# Side-chain recognition between a minibinder and a DUF3240 protein

A surface that mixes oily and charged groups poses a chemical problem: a binder must cover the hydrocarbon without depriving nearby charges of water or partners. The site on this target, a DUF3240 domain-containing protein from Chromatiales, set leucines, a valine and a tryptophan among acidic side chains and arginines.

Target sequence: MTDVLLTLIARPDVEELVVDWLLGREELSGFTGEAAWGHSREHGRFNLVEQVTGRQRRAVFHLEIESDQAQSLIQAMRDELAGLGLRYWLVPVHDSGEIP

Starting binder, 93 residues: SREKRIERLKRLVRWLAKIVLDMARDRGQDDAADEIEAFAEAAVADDDKDDDFIDVLRQYYDDNEDDISEDNRNLIKGLINLARKLKRAAEEN

In silico complex, binder last:
């Protein structure tokens, strides 16, 4: 049963670590990744283009998971990935499926 | 199992230590980067070396905290916490 969409935002330099960590989670059926940009009050990792535009690259991950597994997964991230600047939110999934 | 958790923690230590040592190299601190690399390898290979690795990371943090970003300070603290978790997991065996 799928109840929520977990969106996870990571800085680019830890992207591969997060991918590896997620791939080791057998309870996940998969995830979708995308490159994005954002604005932040923390400016220490801006390259020259980002300093001019004010936009920072980010890695975004979308995971569809059961609601009762979401808190366990978030706790595992707190236990093992603390300090990496990860941000997340949960969005209820009203309906999902495949179109044959 | 505890063995699976220890192996996962070791893999995370390897990954995060690489990111931190690369930060040190990018700052021109090759001796510190070499030290971080060597002690990380020792800690992953030998449970008795976790305290030495933690000490190296704390010294690097203290020497550089005013000159690195908050995000990078948090990476170092995250690695220290991960090394402590590895130490505790090994002691529980």
């Amino acid at each position: 049963m799928t109840d929520v969409l977990l969106t996870l935002i990571a800085r680019p330099d830890v992207e591969e670590l997060v991918v590896d960590w997620l791939l080791g989670r057998e309870e996940l059926s998969g995830f979708t990744g995308e490159a994005a940009w954002g604005h932040s009050r923390e400016h220490g990792r801006f390259n020259l283009v980002e300093q001019v535009t004010g936009r920072q690259r980010r890695a975004v991950f979308h995971l569809e998971i059961e609601s009762d597994q979401a808190q366990s997964l978030i706790q595992a991230m707190r236990d093992e990935l603390a300090g990496l600047g990860l941000r997340y939110w949960l969005v209820p999934v009203h309906d999902s499926g495949e179109i044959p | 199992s505890r063995e699976k958790r220890i192996e996962r923690l070791k893999r995370l230590v390897r990954w995060l230590a690489k990111i931190v040592l690369d930060m040190a190299r990018d700052r021109g601190q090759d001796d510190a980067a070499d030290e971080i690399e060597a002690f990380a390898e020792a800690a992953v290979a030998d449970d008795d070396k976790d305290d030495d690795f933690i000490d190296v990371l704390r010294q690097y943090y203290d020497d550089n905290e005013d000159d690195i970003s908050e995000d990078n300070r948090n990476l170092i603290k995250g690695l220290i916490n991960l090394a402590r978790k590895l130490k505790r997991a090994a002691e529980e065996n």

All structures and binding outcomes here came from computation, and none was measured.

The binder met the site with two helices. Helix 1 laid L12, W15 and L16 against target L17, while helix 4 reached target R11 and the stretch from D79 to L84. Each mutant was built on the current lead, the best design up to that point, and compared with it.

## N74L

N74L was predicted to reduce affinity. In helix 4, the binder's N74 had rested against target G83, but with leucine the complex could not be modelled reliably. Glycine leaves its backbone exposed, so a polar amide may have suited that neighbor better than a hydrocarbon.

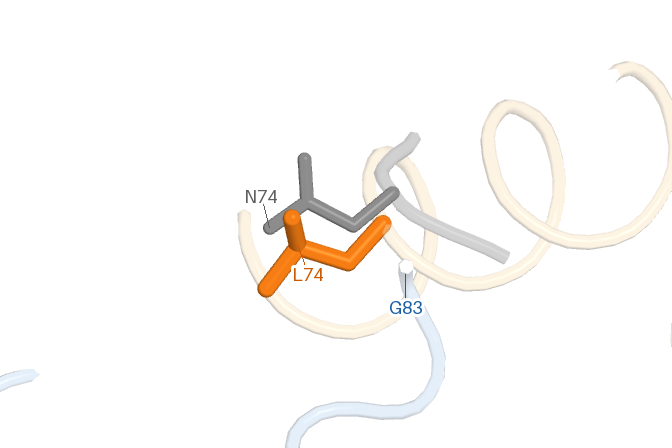
N74L beside target G83, with the old side chain gray, the new one orange and the target blue. In every panel, a dashed line is a polar contact in that particular model; the text counts only contacts that most of the models share.

## W15G

W15G was expected to strengthen binding greatly, and this mutant became the current lead. The helix 1 tryptophan had covered target E16, L17 and D20, whereas glycine only grazed L17. Binder R11 lost its salt bridge to target D20, and binder R5 gained one to target E80. The rigid indole may have fitted poorly between the acidic side chains, so that its removal let the helix settle.

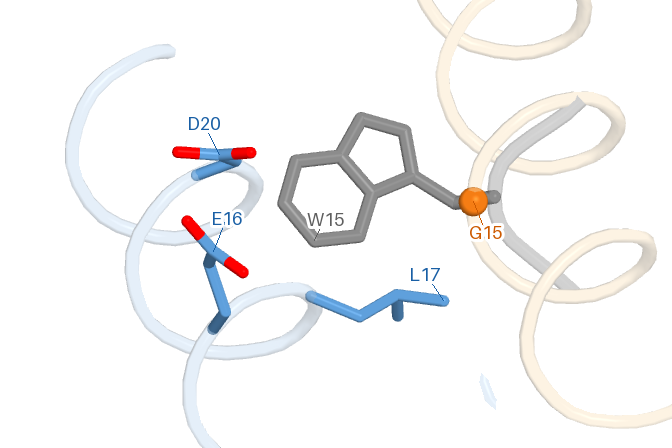
W15G with target E16, L17 and D20.

## R5K and L75I

With R5K and L75I present, the binder's modelled hold loosened sharply. Lysine did not maintain the arginine's salt bridge to target E80. In helix 4, isoleucine kept the leucine's contact with target L84 but lost target R11. Binder R8 gained packing against target E80, evidently too little to compensate. Both changes preserved chemical class while altering reach or shape, and either could have caused the loss.

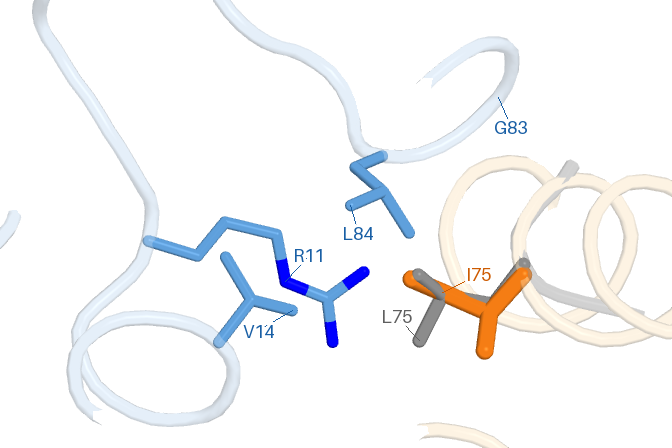
L75I among target R11, V14, G83 and L84.

## L82K

The binder bearing L82K fell far below the current lead in predicted binding. Its helix 4 leucine had lain against target E80, and the lysine mutant had no dependable placement on the target. Although a nearby acid might seem to invite a positive charge, glutamate also has a hydrocarbon stem, which leucine probably covered better.

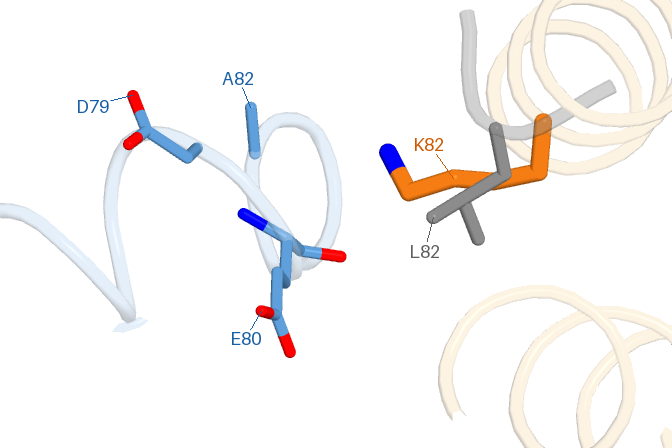
L82K near target D79, E80 and A82.

## L16V

L16V compromised computed affinity. From helix 1, leucine had spanned target L17 and L84, while valine reached only L84. Some contacts formed elsewhere, but binder N74 and L75 parted from target G83 and R11, respectively. Valine, shorter and branched next to the backbone, seemed unable to bridge the two target leucines.

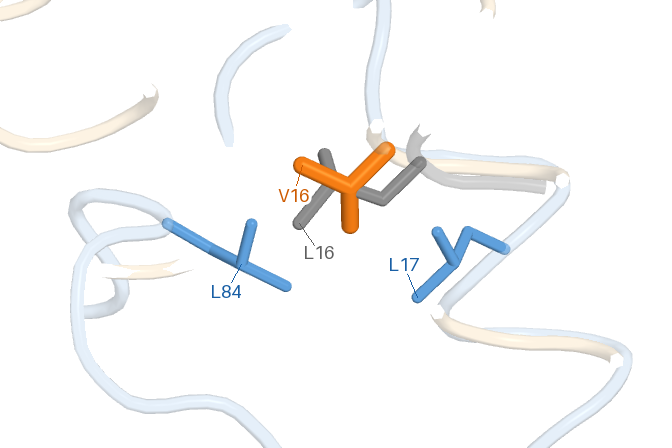
L16V with target L17 and L84.

## K85L

The prediction for K85L was enhanced affinity, and the change joined W15G in the current lead. The helix 4 lysine had leaned on target D79 without forming a salt bridge, and leucine lay against target E80 instead. Binder L9 also met E80, and binder N81 formed a hydrogen bond to the backbone of target D79. Nonpolar packing apparently served this acidic edge better than an unpaired charge.

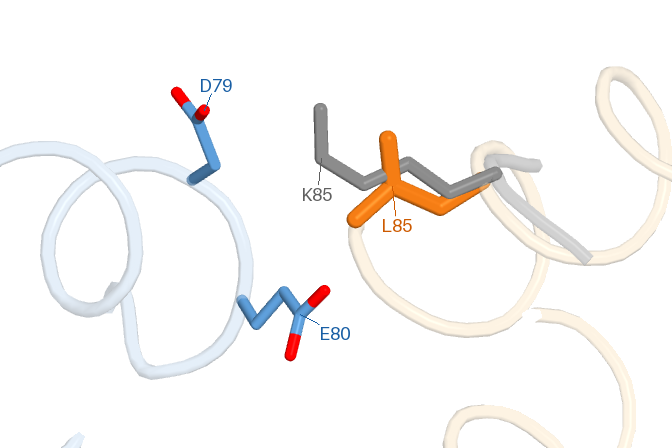
K85L beside target D79 and E80.

## L9F and L75T

Together, L9F and L75T were expected to weaken binding greatly. Phenylalanine in helix 1 preserved the leucine's contact with target E80. Threonine exchanged packing against target R11 and L84 for a hydrogen bond to that arginine. Binder D71 gained a salt bridge to the same arginine, but binder N72 lost its hydrogen bond there, and binder R5 and L82 let go of target E80. Uncovering target L84 was a plausible cost, although neither change was tested alone.

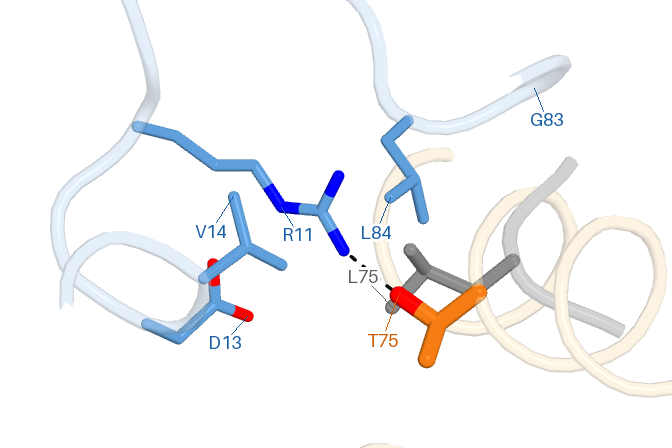
L75T among target R11, D13, V14, G83 and L84.

## F53L and L82H

The binder carrying F53L and L82H greatly underperformed the current lead in the calculations. Binder F53, in helix 3, had made no lasting target contact, whereas L82 had touched target E80. No trustworthy complex emerged for the mutant. Polar histidine may have disrupted packing as lysine apparently did, though replacing F53 could also have disturbed the binder's fold.

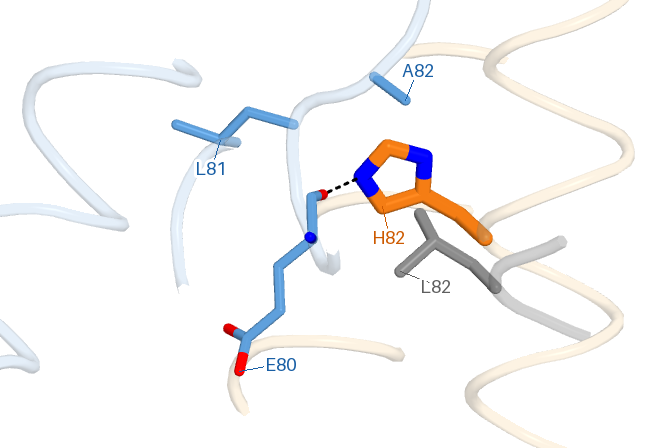
L82H near target E80, L81 and A82.

## G15M and D48E

G15M with D48E left predicted affinity about the same, and neither was kept. Where glycine had only brushed target L17, methionine reached target E16, L17 and D20, and the salt bridge from binder R11 to target D20 returned. Position 48, in helix 3, stayed out of the interface. Methionine thus touched the same residues as tryptophan without an evident penalty, suggesting that a flexible chain fitted where a rigid ring did not.

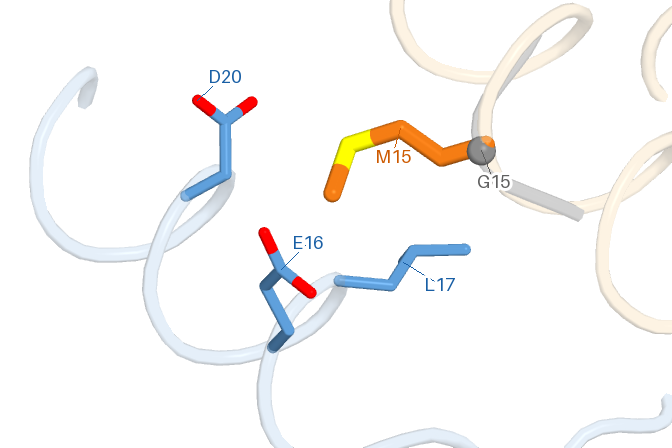
G15M with target E16, L17 and D20.

## L12H and L82D

Once L12H and L82D were introduced, the computed grip slackened severely. Binder L12 had nestled against target L17, W21 and E80, and binder L82 against E80. The mutant's position was too uncertain to assign new contacts. Both changes made nonpolar contact points polar, and aspartate may also have repelled target E80, but their effects could not be separated.

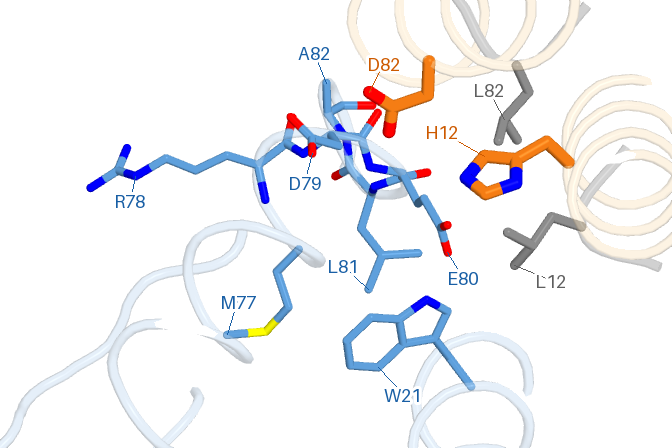
L12H and L82D laid onto the earlier design's pose, with target W21, M77, R78, D79, E80, L81 and A82.

## L16I and L75F

The pair L16I and L75F was modelled as lowering affinity. Isoleucine, like valine, retained target L84 and lost L17. Phenylalanine kept target R11 and L84 and added V14. Among other rearrangements, binder L12 slipped from target L17 and binder I19 from V14. The ring's added contact may have come at the expense of helix 1, or the branching at position 16 may have been responsible.

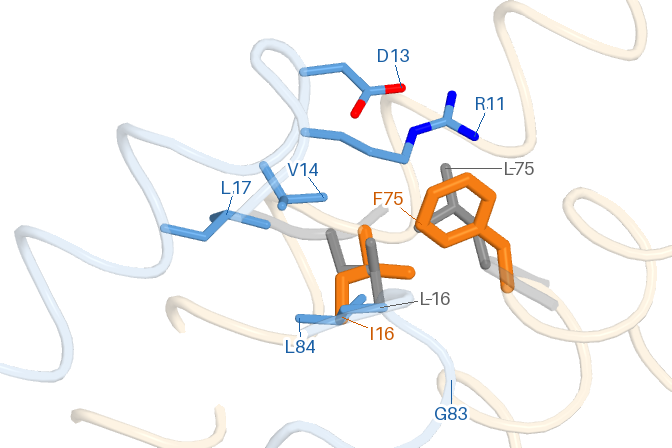
L75F and L16I with target R11, D13, V14, L17, G83 and L84.

## R88E

The binder bearing R88E roughly matched the current lead in predicted binding, and the change was not retained. Neither arginine nor glutamate at this helix 4 position engaged the target consistently, which probably explained the tolerance of a full charge reversal.

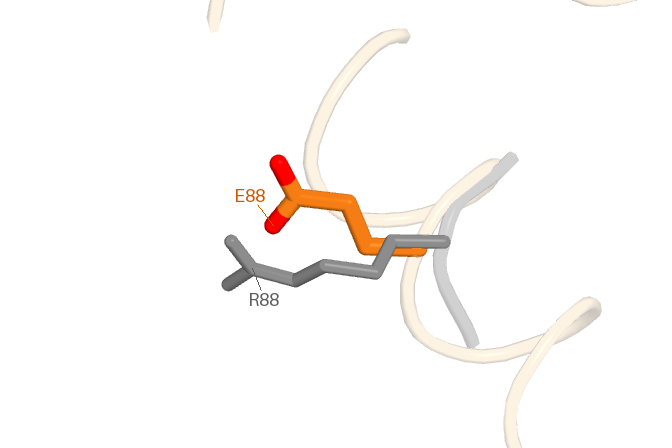
R88E, with no target residue close enough to be drawn.

## L21A and D47A

L21A with D47A boosted computed affinity, and both entered the current lead. Neither position 21 in helix 1 nor position 47 in helix 3 had a persistent target contact before or after, so the contacts did not explain the gain. Alanine favors helices, making an effect on the binder's own structure possible, but neither change could be credited alone.

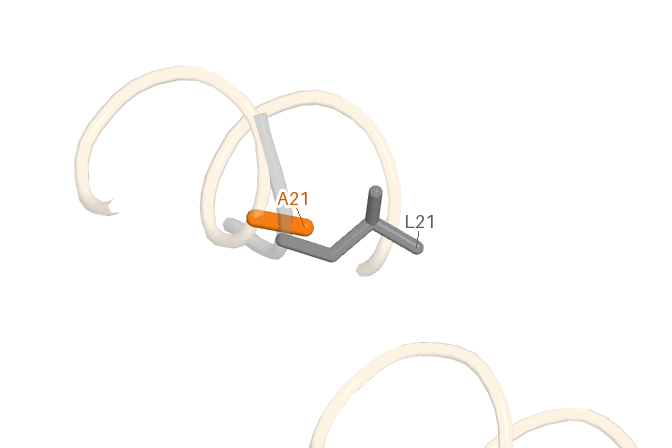
L21A, with no target residue near enough to show.

## G78T

The calculations marked G78T as strongly reducing affinity. The helix 4 glycine had just skimmed target A82 and G83. Threonine formed a hydrogen bond to the A82 backbone and pressed against target L84. Meanwhile binder L75 lost L84, binder N81 lost its bond to target D79, and binder D71 stopped packing against target R45. The added side chain probably wedged the helix away from its other partners.

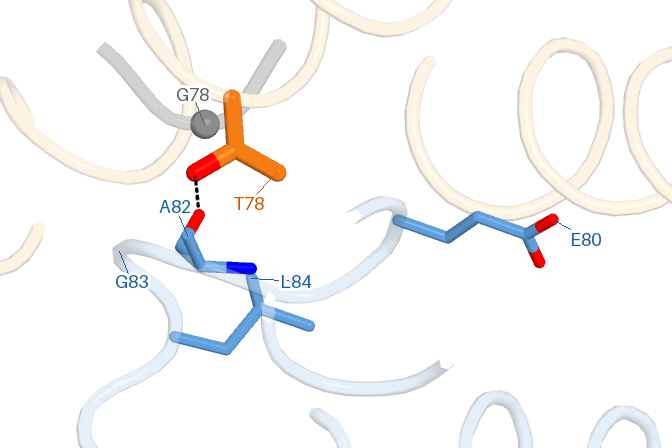
G78T among target E80, A82, G83 and L84.

## R8L and G15Y

Much weaker binding was expected from R8L with G15Y. In helix 1, binder R8 had formed a salt bridge to target E80 while lying near the like charge of target R25, and G15 had scarcely met target L17. The mutant yielded no convincing bound arrangement. Leucine removed the attractive charge along with any repulsion, and tyrosine returned an aromatic ring to position 15, so either might have been at fault.

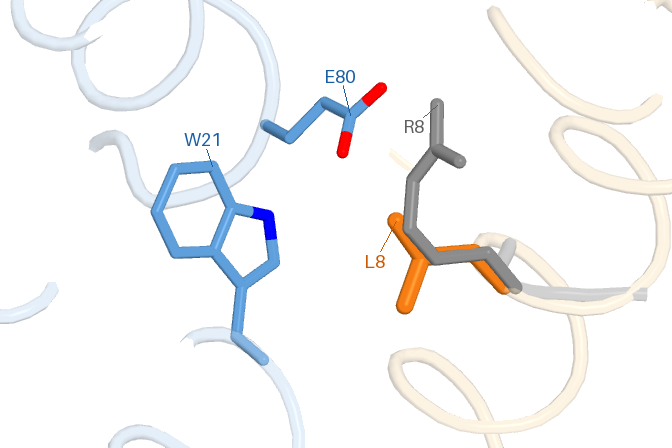
R8L laid onto the earlier design's pose, with target W21 and E80.

## L16A and E70Q

With L16A and E70Q in place, the predicted hold loosened. Alanine made only glancing contact with target L17, where leucine had covered both L17 and L84. In helix 4, neutral glutamine gave up the glutamate's salt bridge to target R45, and binder L75 lost target R11. The result fitted a need for leucine's reach at position 16, though the missing charge may have contributed.

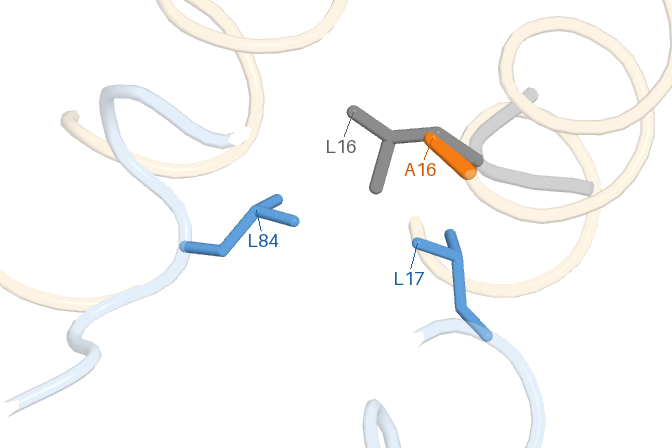
L16A with target L17 and L84.

## G78L

The G78L binder trailed the current lead by a wide margin in modelled binding. Leucine replaced glycine's light touch with packing against target L81, A82 and L84. However, binder L9, L16 and D71 lost their packing against target E80, L84 and R45, respectively. Since polar threonine and nonpolar leucine both fared poorly, lack of room was the likeliest cause.

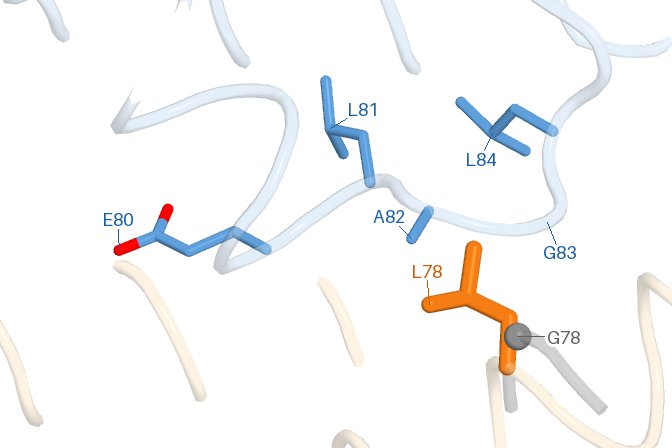
G78L among target E80, L81, A82, G83 and L84.

## What the target asked of a binder

The best design carried W15G, L21A, D47A and K85L. It ranked far above the start in predicted binding, and its interface was modelled with confidence.

Final sequence: SREKRIERLKRLVRGLAKIVADMARDRGQDDAADEIEAFAEAAVADADKDDDFIDVLRQYYDDNEDDISEDNRNLIKGLINLARLLKRAAEEN

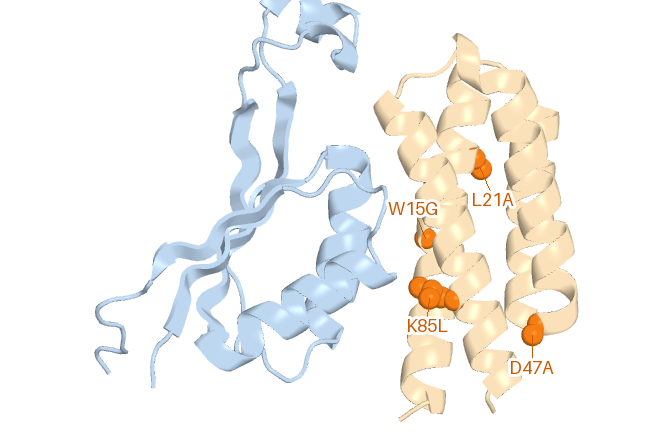
The final complex, with the target pale blue, the binder pale orange and side chains that differ from the start as orange spheres.

The predictions favored a nonpolar center built on leucine: binder L12 against target L17 and W21, L16 bridging target L17 and L84, and L75 against target R11 and L84. Beside these, binder I19 covered target D13 and V14. Target E80 was best served by two kinds of partner, with binder L9, L82 and L85 packing around it while R5 and R8 paired with its charge.

Polar residues of helix 4 completed the interface. Binder E70 and D71 paired with target R45, D71 and N72 formed hydrogen bonds to target R11, N74 rested on target G83, and N81 bonded to the backbone of target D79.

The predictions also favored leaving room, with glycine at binder position 78 and glycine or flexible methionine at 15. They argued against an aromatic ring at 15, leucine at 74, shorter or β-branched residues at 16, and charge at 82. Less directly, from paired changes, they discouraged replacing the leucines at 12 and 75 or the arginines at 5 and 8.